Substitutions in a nanobody against a toxin

The target was a toxin, taken here as a chain that may represent only one domain of the protein.

Target sequence: MIFEYDPAQSAANLEKHGIDFEAAQALWADELALEIPARTTDEPRFLVIGKIGDRHWAAVITYRGAAVRIISVRRARDQEIAYYESL

The site lay across strands bearing target residues L34, E35, P37, F46, V48, Y63 and R64. It extended to helical W28 and to loop residues including E31, L32, A33, P44, G65 and A66. The binder was a nanobody of 116 residues.

Starting sequence: QVQLQESGGGLVQAGGSLRLSCVASGRTEGILRIVWFRQAPGKERKFVAAIYGSSTEYAESVKGRFTISRDNAKNTVHLQMNSLKPEDTAVYYCHSEGVRLSDEYWGKGTQVTVSS

Structure prediction before any mutation:
Amino acid sequence: MIFEYDPAQSAANLEKHGIDFEAAQALWADELALEIPARTTDEPRFLVIGKIGDRHWAAVITYRGAAVRIISVRRARDQEIAYYESL
Amino acid sequence: QVQLQESGGGLVQAGGSLRLSCVASGRTEGILRIVWFRQAPGKERKFVAAIYGSSTEYAESVKGRFTISRDNAKNTVHLQMNSLKPEDTAVYYCHSEGVRLSDEYWGKGTQVTVSS
Repeated sequence: MIFEYDPAQSAANLEKHGIDFEAAQALWADELALEIPARTTDEPRFLVIGKIGDRHWAAVITYRGAAVRIISVRRARDQEIAYYESL
Repeated sequence: QVQLQESGGGLVQAGGSLRLSCVASGRTEGILRIVWFRQAPGKERKFVAAIYGSSTEYAESVKGRFTISRDNAKNTVHLQMNSLKPEDTAVYYCHSEGVRLSDEYWGKGTQVTVSS
């Protein structure tokens, strides 16, 4: 998997949410990770819900050709966790 | 499961056109984004074009020559390829993901050969 991101956004995400975009790439090692549509205005965005260790995270992404661009990452909300666990 | 089937490949002279189709069947409810890749012999698979809803994306090498479109009534995505060049010679693959990121679906591929 090829990832890209804005380093300044990654650093801001670490400060705000406790994870940077390098660490968030571990979501793609979760075989149970889900991808669903996210709210979009101009380019399509998707929400990846998965686990790193015993914590659930939600990453907002877009695709750039074959690469995944990470836009933001936060702790998953209760409904997102429930959906992840229901599968 | 989801099955993807490509068709429409063949032999064509440079400057010609081909229209590829990718038909999705099975449990397609979670299939939202469809991507065309191509692979020349001995080379890595390369992105060609993608469609999600009405949104489209193209590799720079095909912009203005290729058009991706979707017929939702038939669960079919098309790749219209115009002004073909020998460099477009490859096996073309249709790709999508399921709800789980680990569930990737690939077609068998369709050969496109562009003679000079």

Both chains are numbered sequentially, without an antibody numbering scheme. Every structure and binding outcome below was computed, and none rests on an experimental measurement. Each round altered the parent sequence, meaning the best design up to that point, and was judged against it. All substitutions were in the binder.

Round 1. With R33K+Y52M introduced, binding was predicted to weaken greatly. In the parent, R33 of CDR1 had rested against target Y63, and Y52 of CDR2 against target P44 and F46. The variant could not be placed reliably on the target. Lysine kept the charge but lacked arginine's flat guanidinium group, while methionine gave up an aromatic ring; either loss might have mattered.

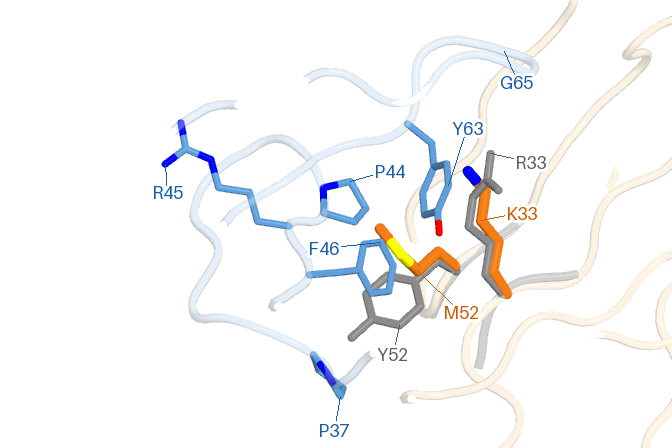
R33K+Y52M is laid onto the parent's pose near target P44, F46, Y63 and G65, with old side chains gray, new ones orange and target residues blue. Here and below, any dashes link polar atoms that lie close in one sampled model; the text counts only contacts that most of the models share.

Round 2. Variant E97M+V99I was predicted to be affinity-enhancing and became the parent sequence. In CDR3, E97 had placed a negative charge near target E35, whereas neutral M97 only grazed target Y63. I99 kept the backbone hydrogen bond that valine had made with target E35, and framework F37 gained contact with target A66. Relief of charge repulsion was a plausible cause, although the substitutions were not tested separately.

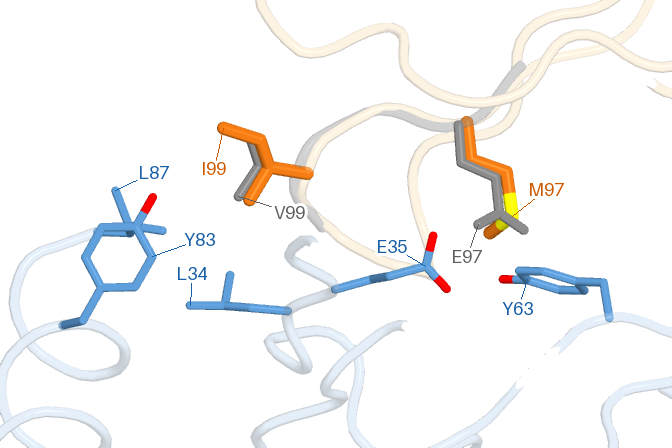
E97M+V99I is shown with target L34, E35, Y63, Y83 and L87.

Round 3. For E57T+S102M, modelled binding deteriorated sharply. E57 of CDR2 had lain against target R64 and hydrogen-bonded to the backbone of target G65, but the shorter threonine made no lasting contact. In CDR3, M102 touched target A29 and E31 yet lacked serine's hydrogen bond to the E31 backbone. The loss of polar contacts in both loops may have been the cost.

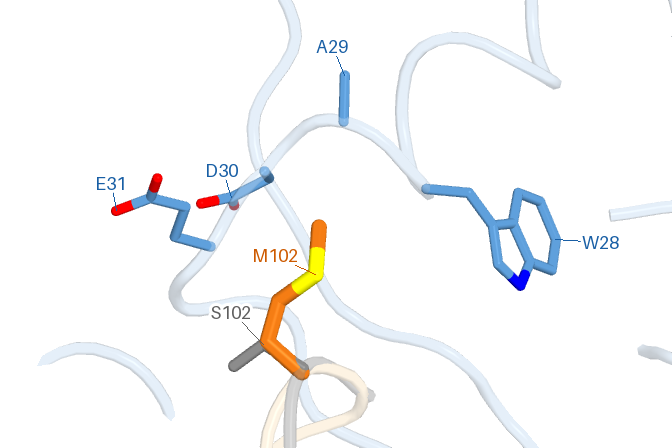
S102M is shown beside target W28, A29, D30 and E31.

Round 4. In predicted binding, I34M+E57D was essentially unchanged, so the parent stayed. Position 34 in CDR1 had no steady contact with either side chain. Aspartate at 57 kept the hydrogen bond to target G65 but no longer lay against target R64, while contact with target A66 passed from framework F37 to F47. The shorter acid appeared adequate.

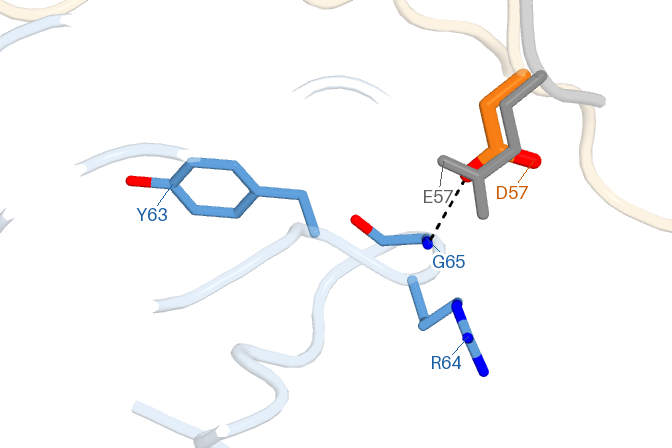
E57D is shown with target Y63, R64 and G65.

Round 5. When R33I+E57D was introduced, expected binding fell steeply. In this parent, R33 both contacted target Y63 and hydrogen-bonded to the backbone of target G65, and E57 also bonded to G65. No dependable complex emerged for the variant. Because E57D had been tolerated in round 4, suspicion fell on I33, whose short hydrocarbon side chain could not donate a hydrogen bond.

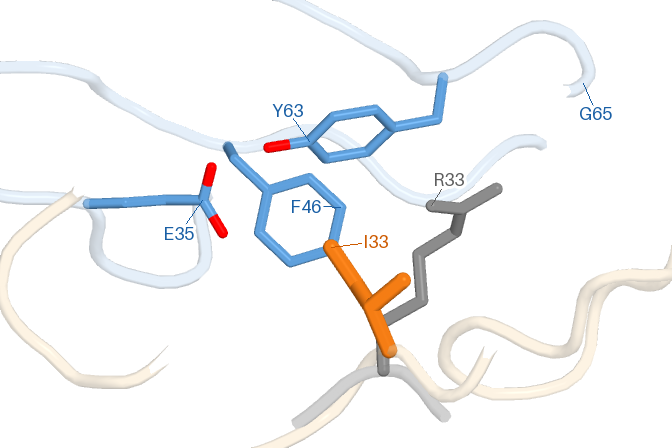
R33I is shown with target E35, F46, Y63 and G65.

Round 6. Variant L32V+R33W was predicted to be strongly affinity-lowering. Binder L32 in CDR1 had touched target P37 and F46, next to R33 on target Y63 and G65, and the variant's position on the target was uncertain. Valine shortened a hydrophobic side chain, and tryptophan put a bulky neutral ring in place of a flexible cation. Their effects could not be separated.

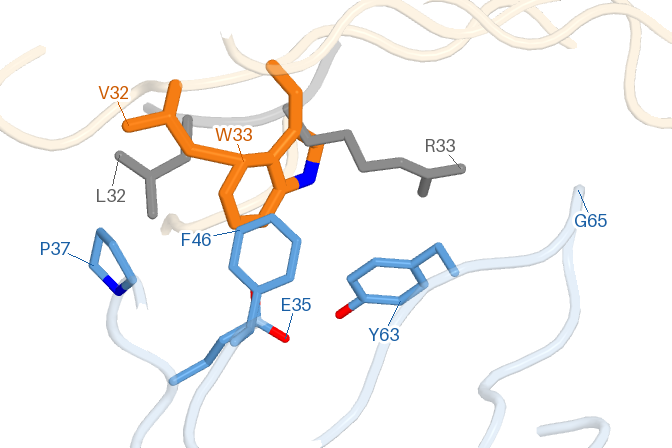
L32V+R33W is laid onto the parent's pose near target P37, F46, Y63 and G65.

Round 7. For L101I+E104L, computed binding improved, and this variant became the parent sequence. In CDR3, I101 retained leucine's contacts with target W28, A33 and E35 and the backbone hydrogen bond to A33, but not the contact with target V48. Position 104 had no steady contact before or after, and M97 settled against target E35. Removing another negative charge near an acidic stretch of the target may have helped, though the contacts did not clearly explain the gain.

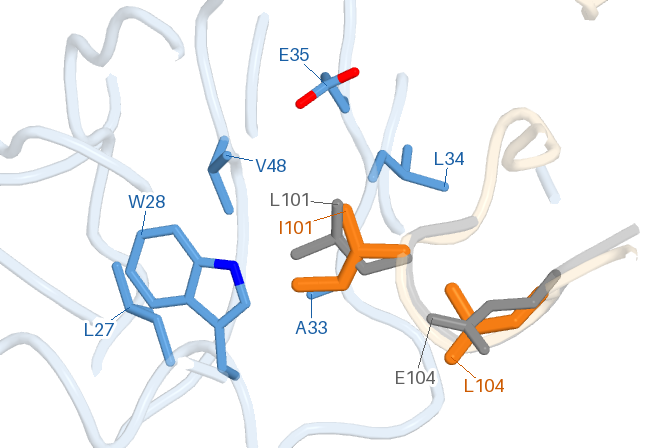
L101I+E104L is shown with target W28, A33, L34, E35 and V48.

Round 8. Predicted binding of L32N+I99L was about the same as the parent's. Polar asparagine barely reached target P37, on which leucine had rested. L99 kept the backbone hydrogen bond with target E35 and added contact with target L34. A small loss may have offset a small gain, or neither may have mattered much.

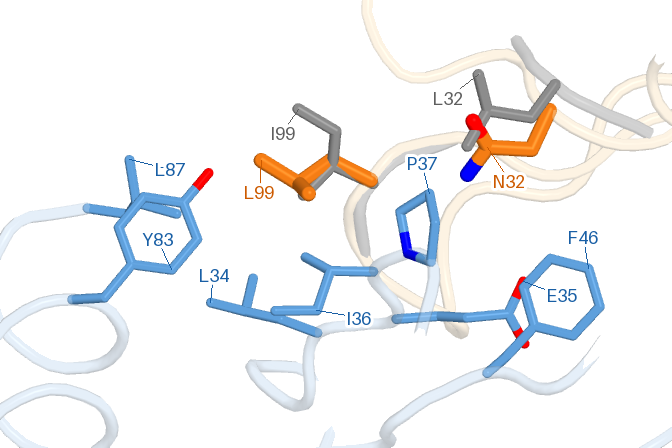
L32N+I99L is shown with target L34, E35, P37 and F46.

Round 9. With R33H+S55V in the binder, binding was expected to weaken severely. R33 had engaged target Y63 and G65, and S55 of CDR2 had touched target P44, but the variant had no trustworthy pose. Histidine, shorter than arginine and mostly uncharged, may have been unable to serve both Y63 and G65. An effect of the branched valine could not be excluded.

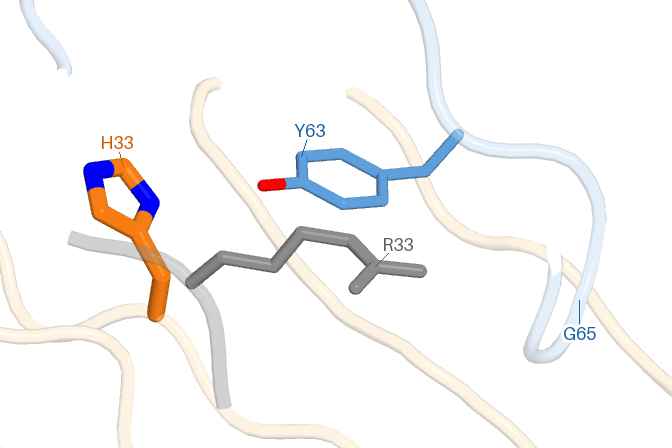
R33H is laid onto the parent's pose beside target Y63 and G65.

Round 10. Variant Y52V+I101L was predicted to be affinity-preserving. Valine still contacted target P44 and F46, suggesting that this nonpolar patch did not require an aromatic partner. L101 kept isoleucine's contacts and regained target V48, while R100 of CDR3 added a hydrogen bond to the backbone of target L32 and contact with target L87. These additions brought no net advantage, and the parent was retained.

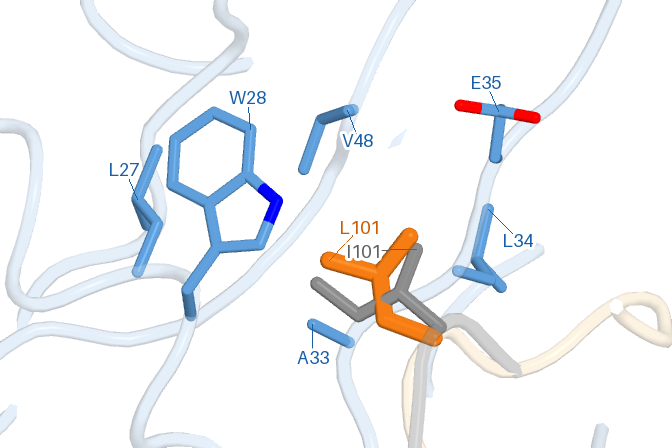
I101L is shown with target W28, A33, E35 and V48.

Round 11. For S55W+E57S, modelled binding persisted with little change. Serine at 55 had touched only target P44, whereas the large tryptophan spread across target D42, E43 and P44. S57 lost glutamate's contacts with target R64 and G65, and framework F47 gained target A66. The hydrogen bond from position 57 was thus dispensable here, perhaps because the added contacts compensated.

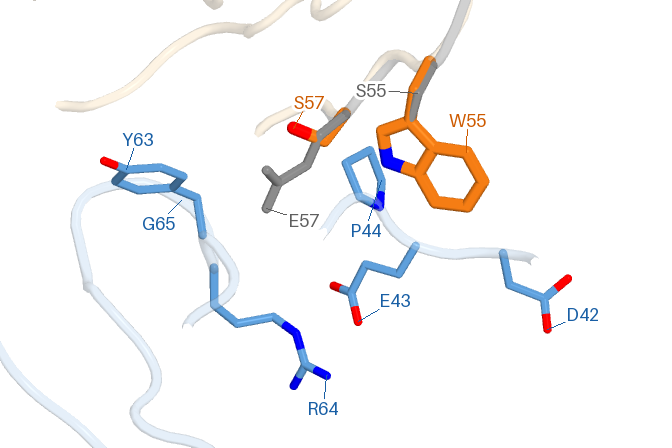
S55W+E57S is shown with target D42, E43, P44, R64 and G65.

Round 12. In predicted binding, Y52F+M97L was impaired. Phenylalanine lacked tyrosine's hydroxyl but kept its contacts with target P44 and F46. L97 only brushed target E35 and Y63, where methionine had sat against E35. Since even valine had been tolerated at 52, the likelier cause was a poorer fit of branched leucine in the place of flexible methionine.

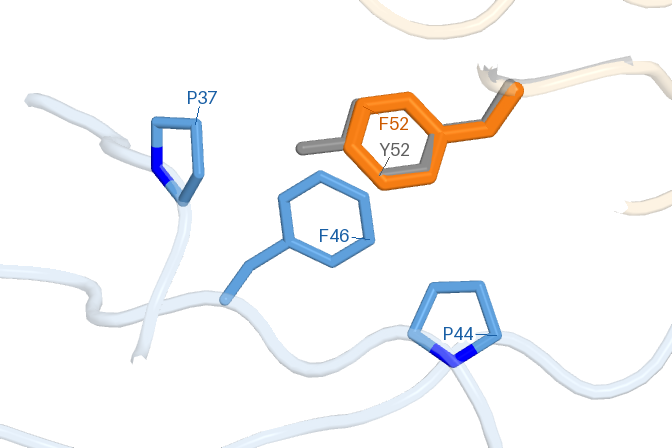
Y52F is shown with target P37, P44 and F46.

Round 13. When R33S+I101H was introduced, computed binding became far weaker, and no reliable pose was found. Serine was probably too short to reproduce arginine's contacts with target Y63 and G65. Histidine put a polar ring where isoleucine had lain against target W28, A33 and E35. Either change could have unsettled the interface.

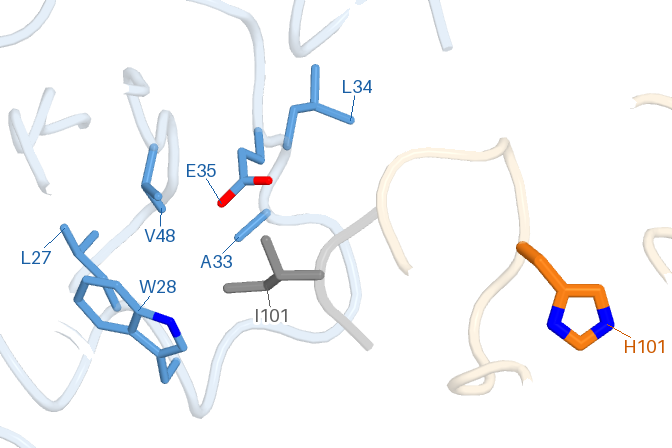
I101H is laid onto the parent's pose near target W28, A33, E35 and V48.

Round 14. Variant R33V+R100M was predicted to lower affinity greatly, and its placement on the target was doubtful. Valine offered neither the reach nor the hydrogen bonding that R33 had brought to target Y63 and G65. R100 had rested on target L32, a contact methionine might have suited, but the pair also removed two positive charges facing an acidic target.

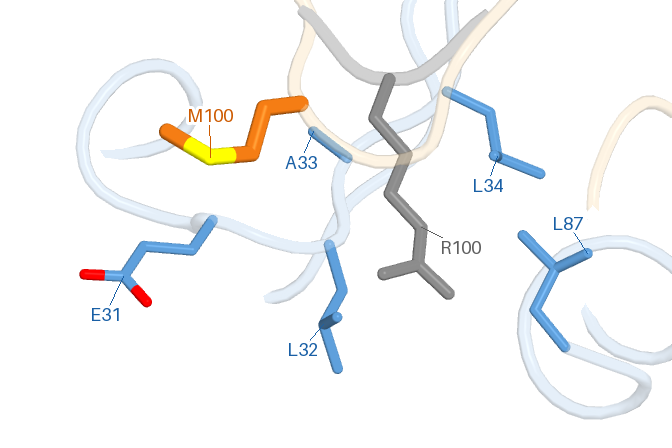
R100M is shown with target E31, L32, L34 and L87.

Round 15. For E57Y+R100Y, expected binding deteriorated drastically, with no credible complex. Bulky rings replaced the flexible, charged side chains that had met target R64 and G65 from position 57 and target L32 from position 100. R33 was intact, so retaining it was not sufficient. Crowding or the lost charges might have been responsible.

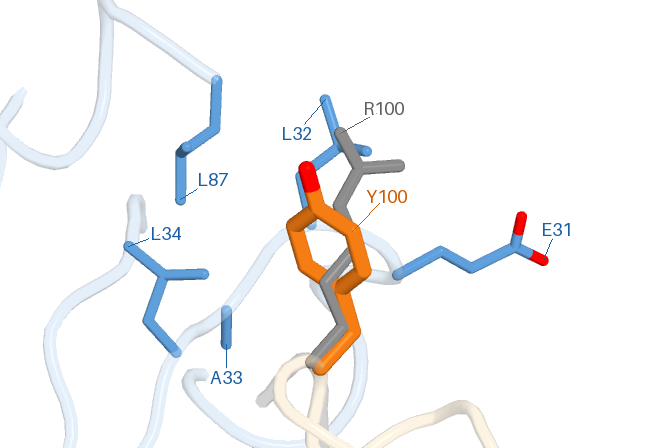
R100Y is shown with target E31, L32, L34 and L87.

Round 16. Predicted binding of E57Q+S102Y was roughly unchanged. Glutamine lost contact with target R64 but hydrogen-bonded to the backbones of target Y63 and G65, suggesting that position 57 needed no charge. Y102 lay against target W28, D30 and E31, exchanging serine's bond to the E31 backbone for one to the W28 backbone. R100 again bonded to target L32 and reached target L87, but the parent stayed.

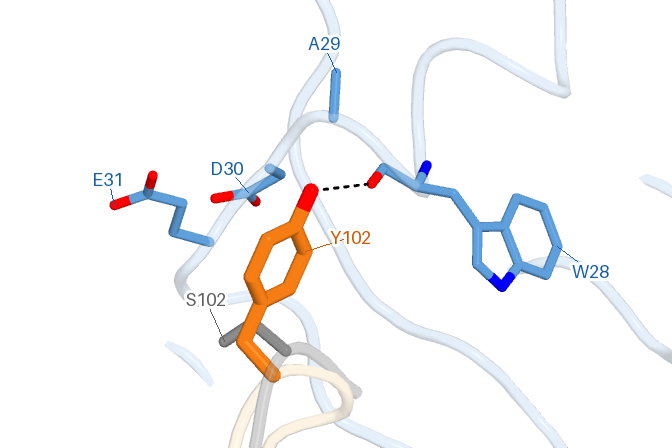
S102Y is shown with target W28, A29, D30 and E31.

Round 17. With I101V+S102A introduced, binding was predicted to stay about the same. Valine kept target W28 and A33, including the backbone hydrogen bond, and traded target E35 for V48. Alanine still touched target E31 without hydrogen-bonding to it. Serine's bond therefore seemed optional, and its loss alone was unlikely to explain round 3.

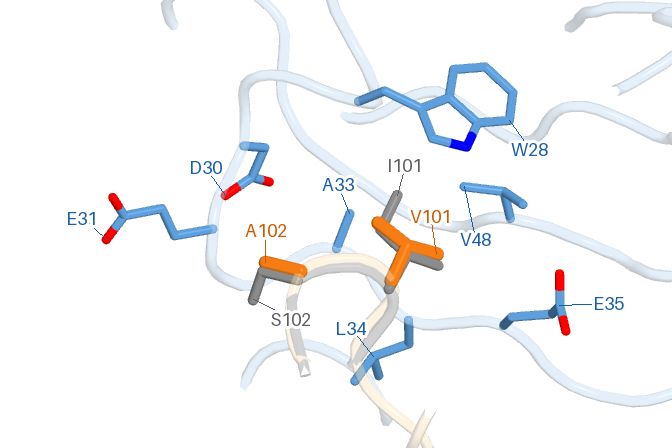
I101V+S102A is shown with target W28, E31, A33, E35 and V48.

Round 18. Variant R33V+I99V was predicted to be severely affinity-lowering, and it could not be positioned with confidence. Valine at 99 had already supported the backbone hydrogen bond with target E35 in the starting design. The more probable cause was therefore the loss of R33 and its contacts with target Y63 and G65.

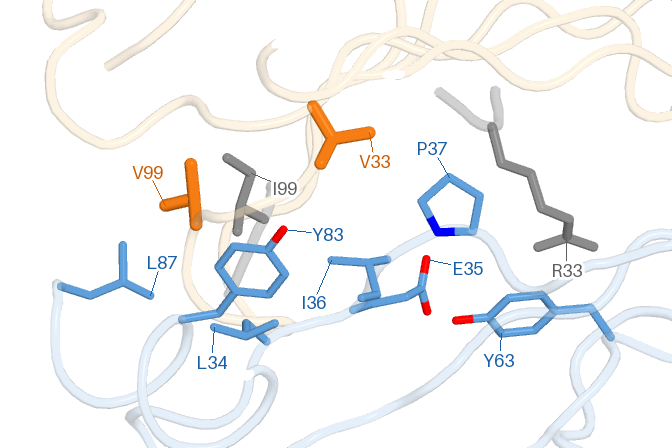
R33V+I99V is shown with target L34, E35, P37 and Y63.

Round 19. For L32D+E57G, modelled binding deteriorated greatly. D32 touched target F46 as well as P37, placing a charge against a nonpolar surface, and G57 lost glutamate's contacts with target R64 and G65. Binder R33 also lost its hydrogen bond to G65, and framework F37 its contact with target A66. The ill-placed charge, a more flexible CDR2, or both may have loosened this side of the interface.

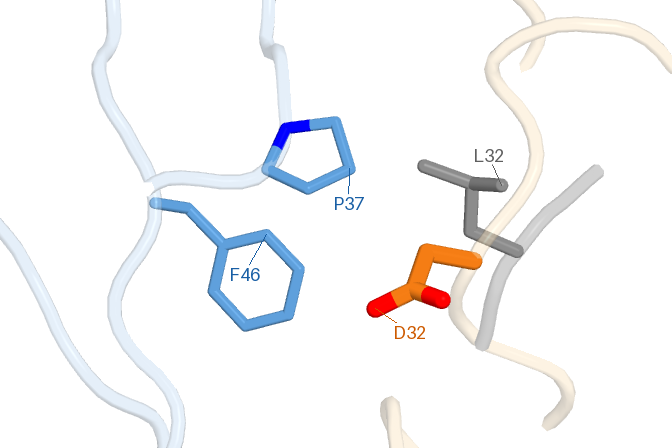
L32D is shown with target P37 and F46.

The best design was the parent sequence from round 7, carrying E97M+V99I+L101I+E104L. It had a confidently modelled interface and was predicted to bind far better than the starting nanobody.

Final sequence: QVQLQESGGGLVQAGGSLRLSCVASGRTEGILRIVWFRQAPGKERKFVAAIYGSSTEYAESVKGRFTISRDNAKNTVHLQMNSLKPEDTAVYYCHSMGIRISDLYWGKGTQVTVSS

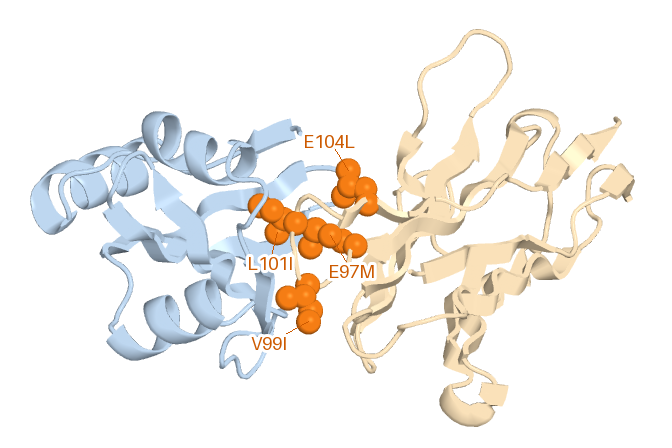
The final complex is shown with the target pale blue, the binder pale orange and the side chains that differ from the start as orange spheres.

The predictions favored a binder that kept R33 against target Y63 and the G65 backbone. Every replacement, even lysine, came with the loss of a reliable pose, although none was made alone. They also favored a CDR3 joined backbone to backbone with target E35 and A33 through positions 99 and 101. Valine, isoleucine or leucine served at both, with the side chain at 101 resting against target W28. Methionine was preferred at 97, beside target E35, and both improvements removed a glutamate from CDR3. R100 was best retained, since both variants lacking it lost their pose.

Elsewhere, the predictions favored nonpolar contact from binder positions 32 and 52 to target P37, P44 and F46, though asparagine was tolerated at 32. Glutamate, aspartate or glutamine at 57 could bond to the target G65 backbone, and positions 55 and 102 accepted both small and aromatic side chains. The choices to avoid were replacing R33, an acid at 32 or 97, leucine at 97, and threonine, tyrosine or glycine at 57, bearing in mind that each was judged alongside a second substitution.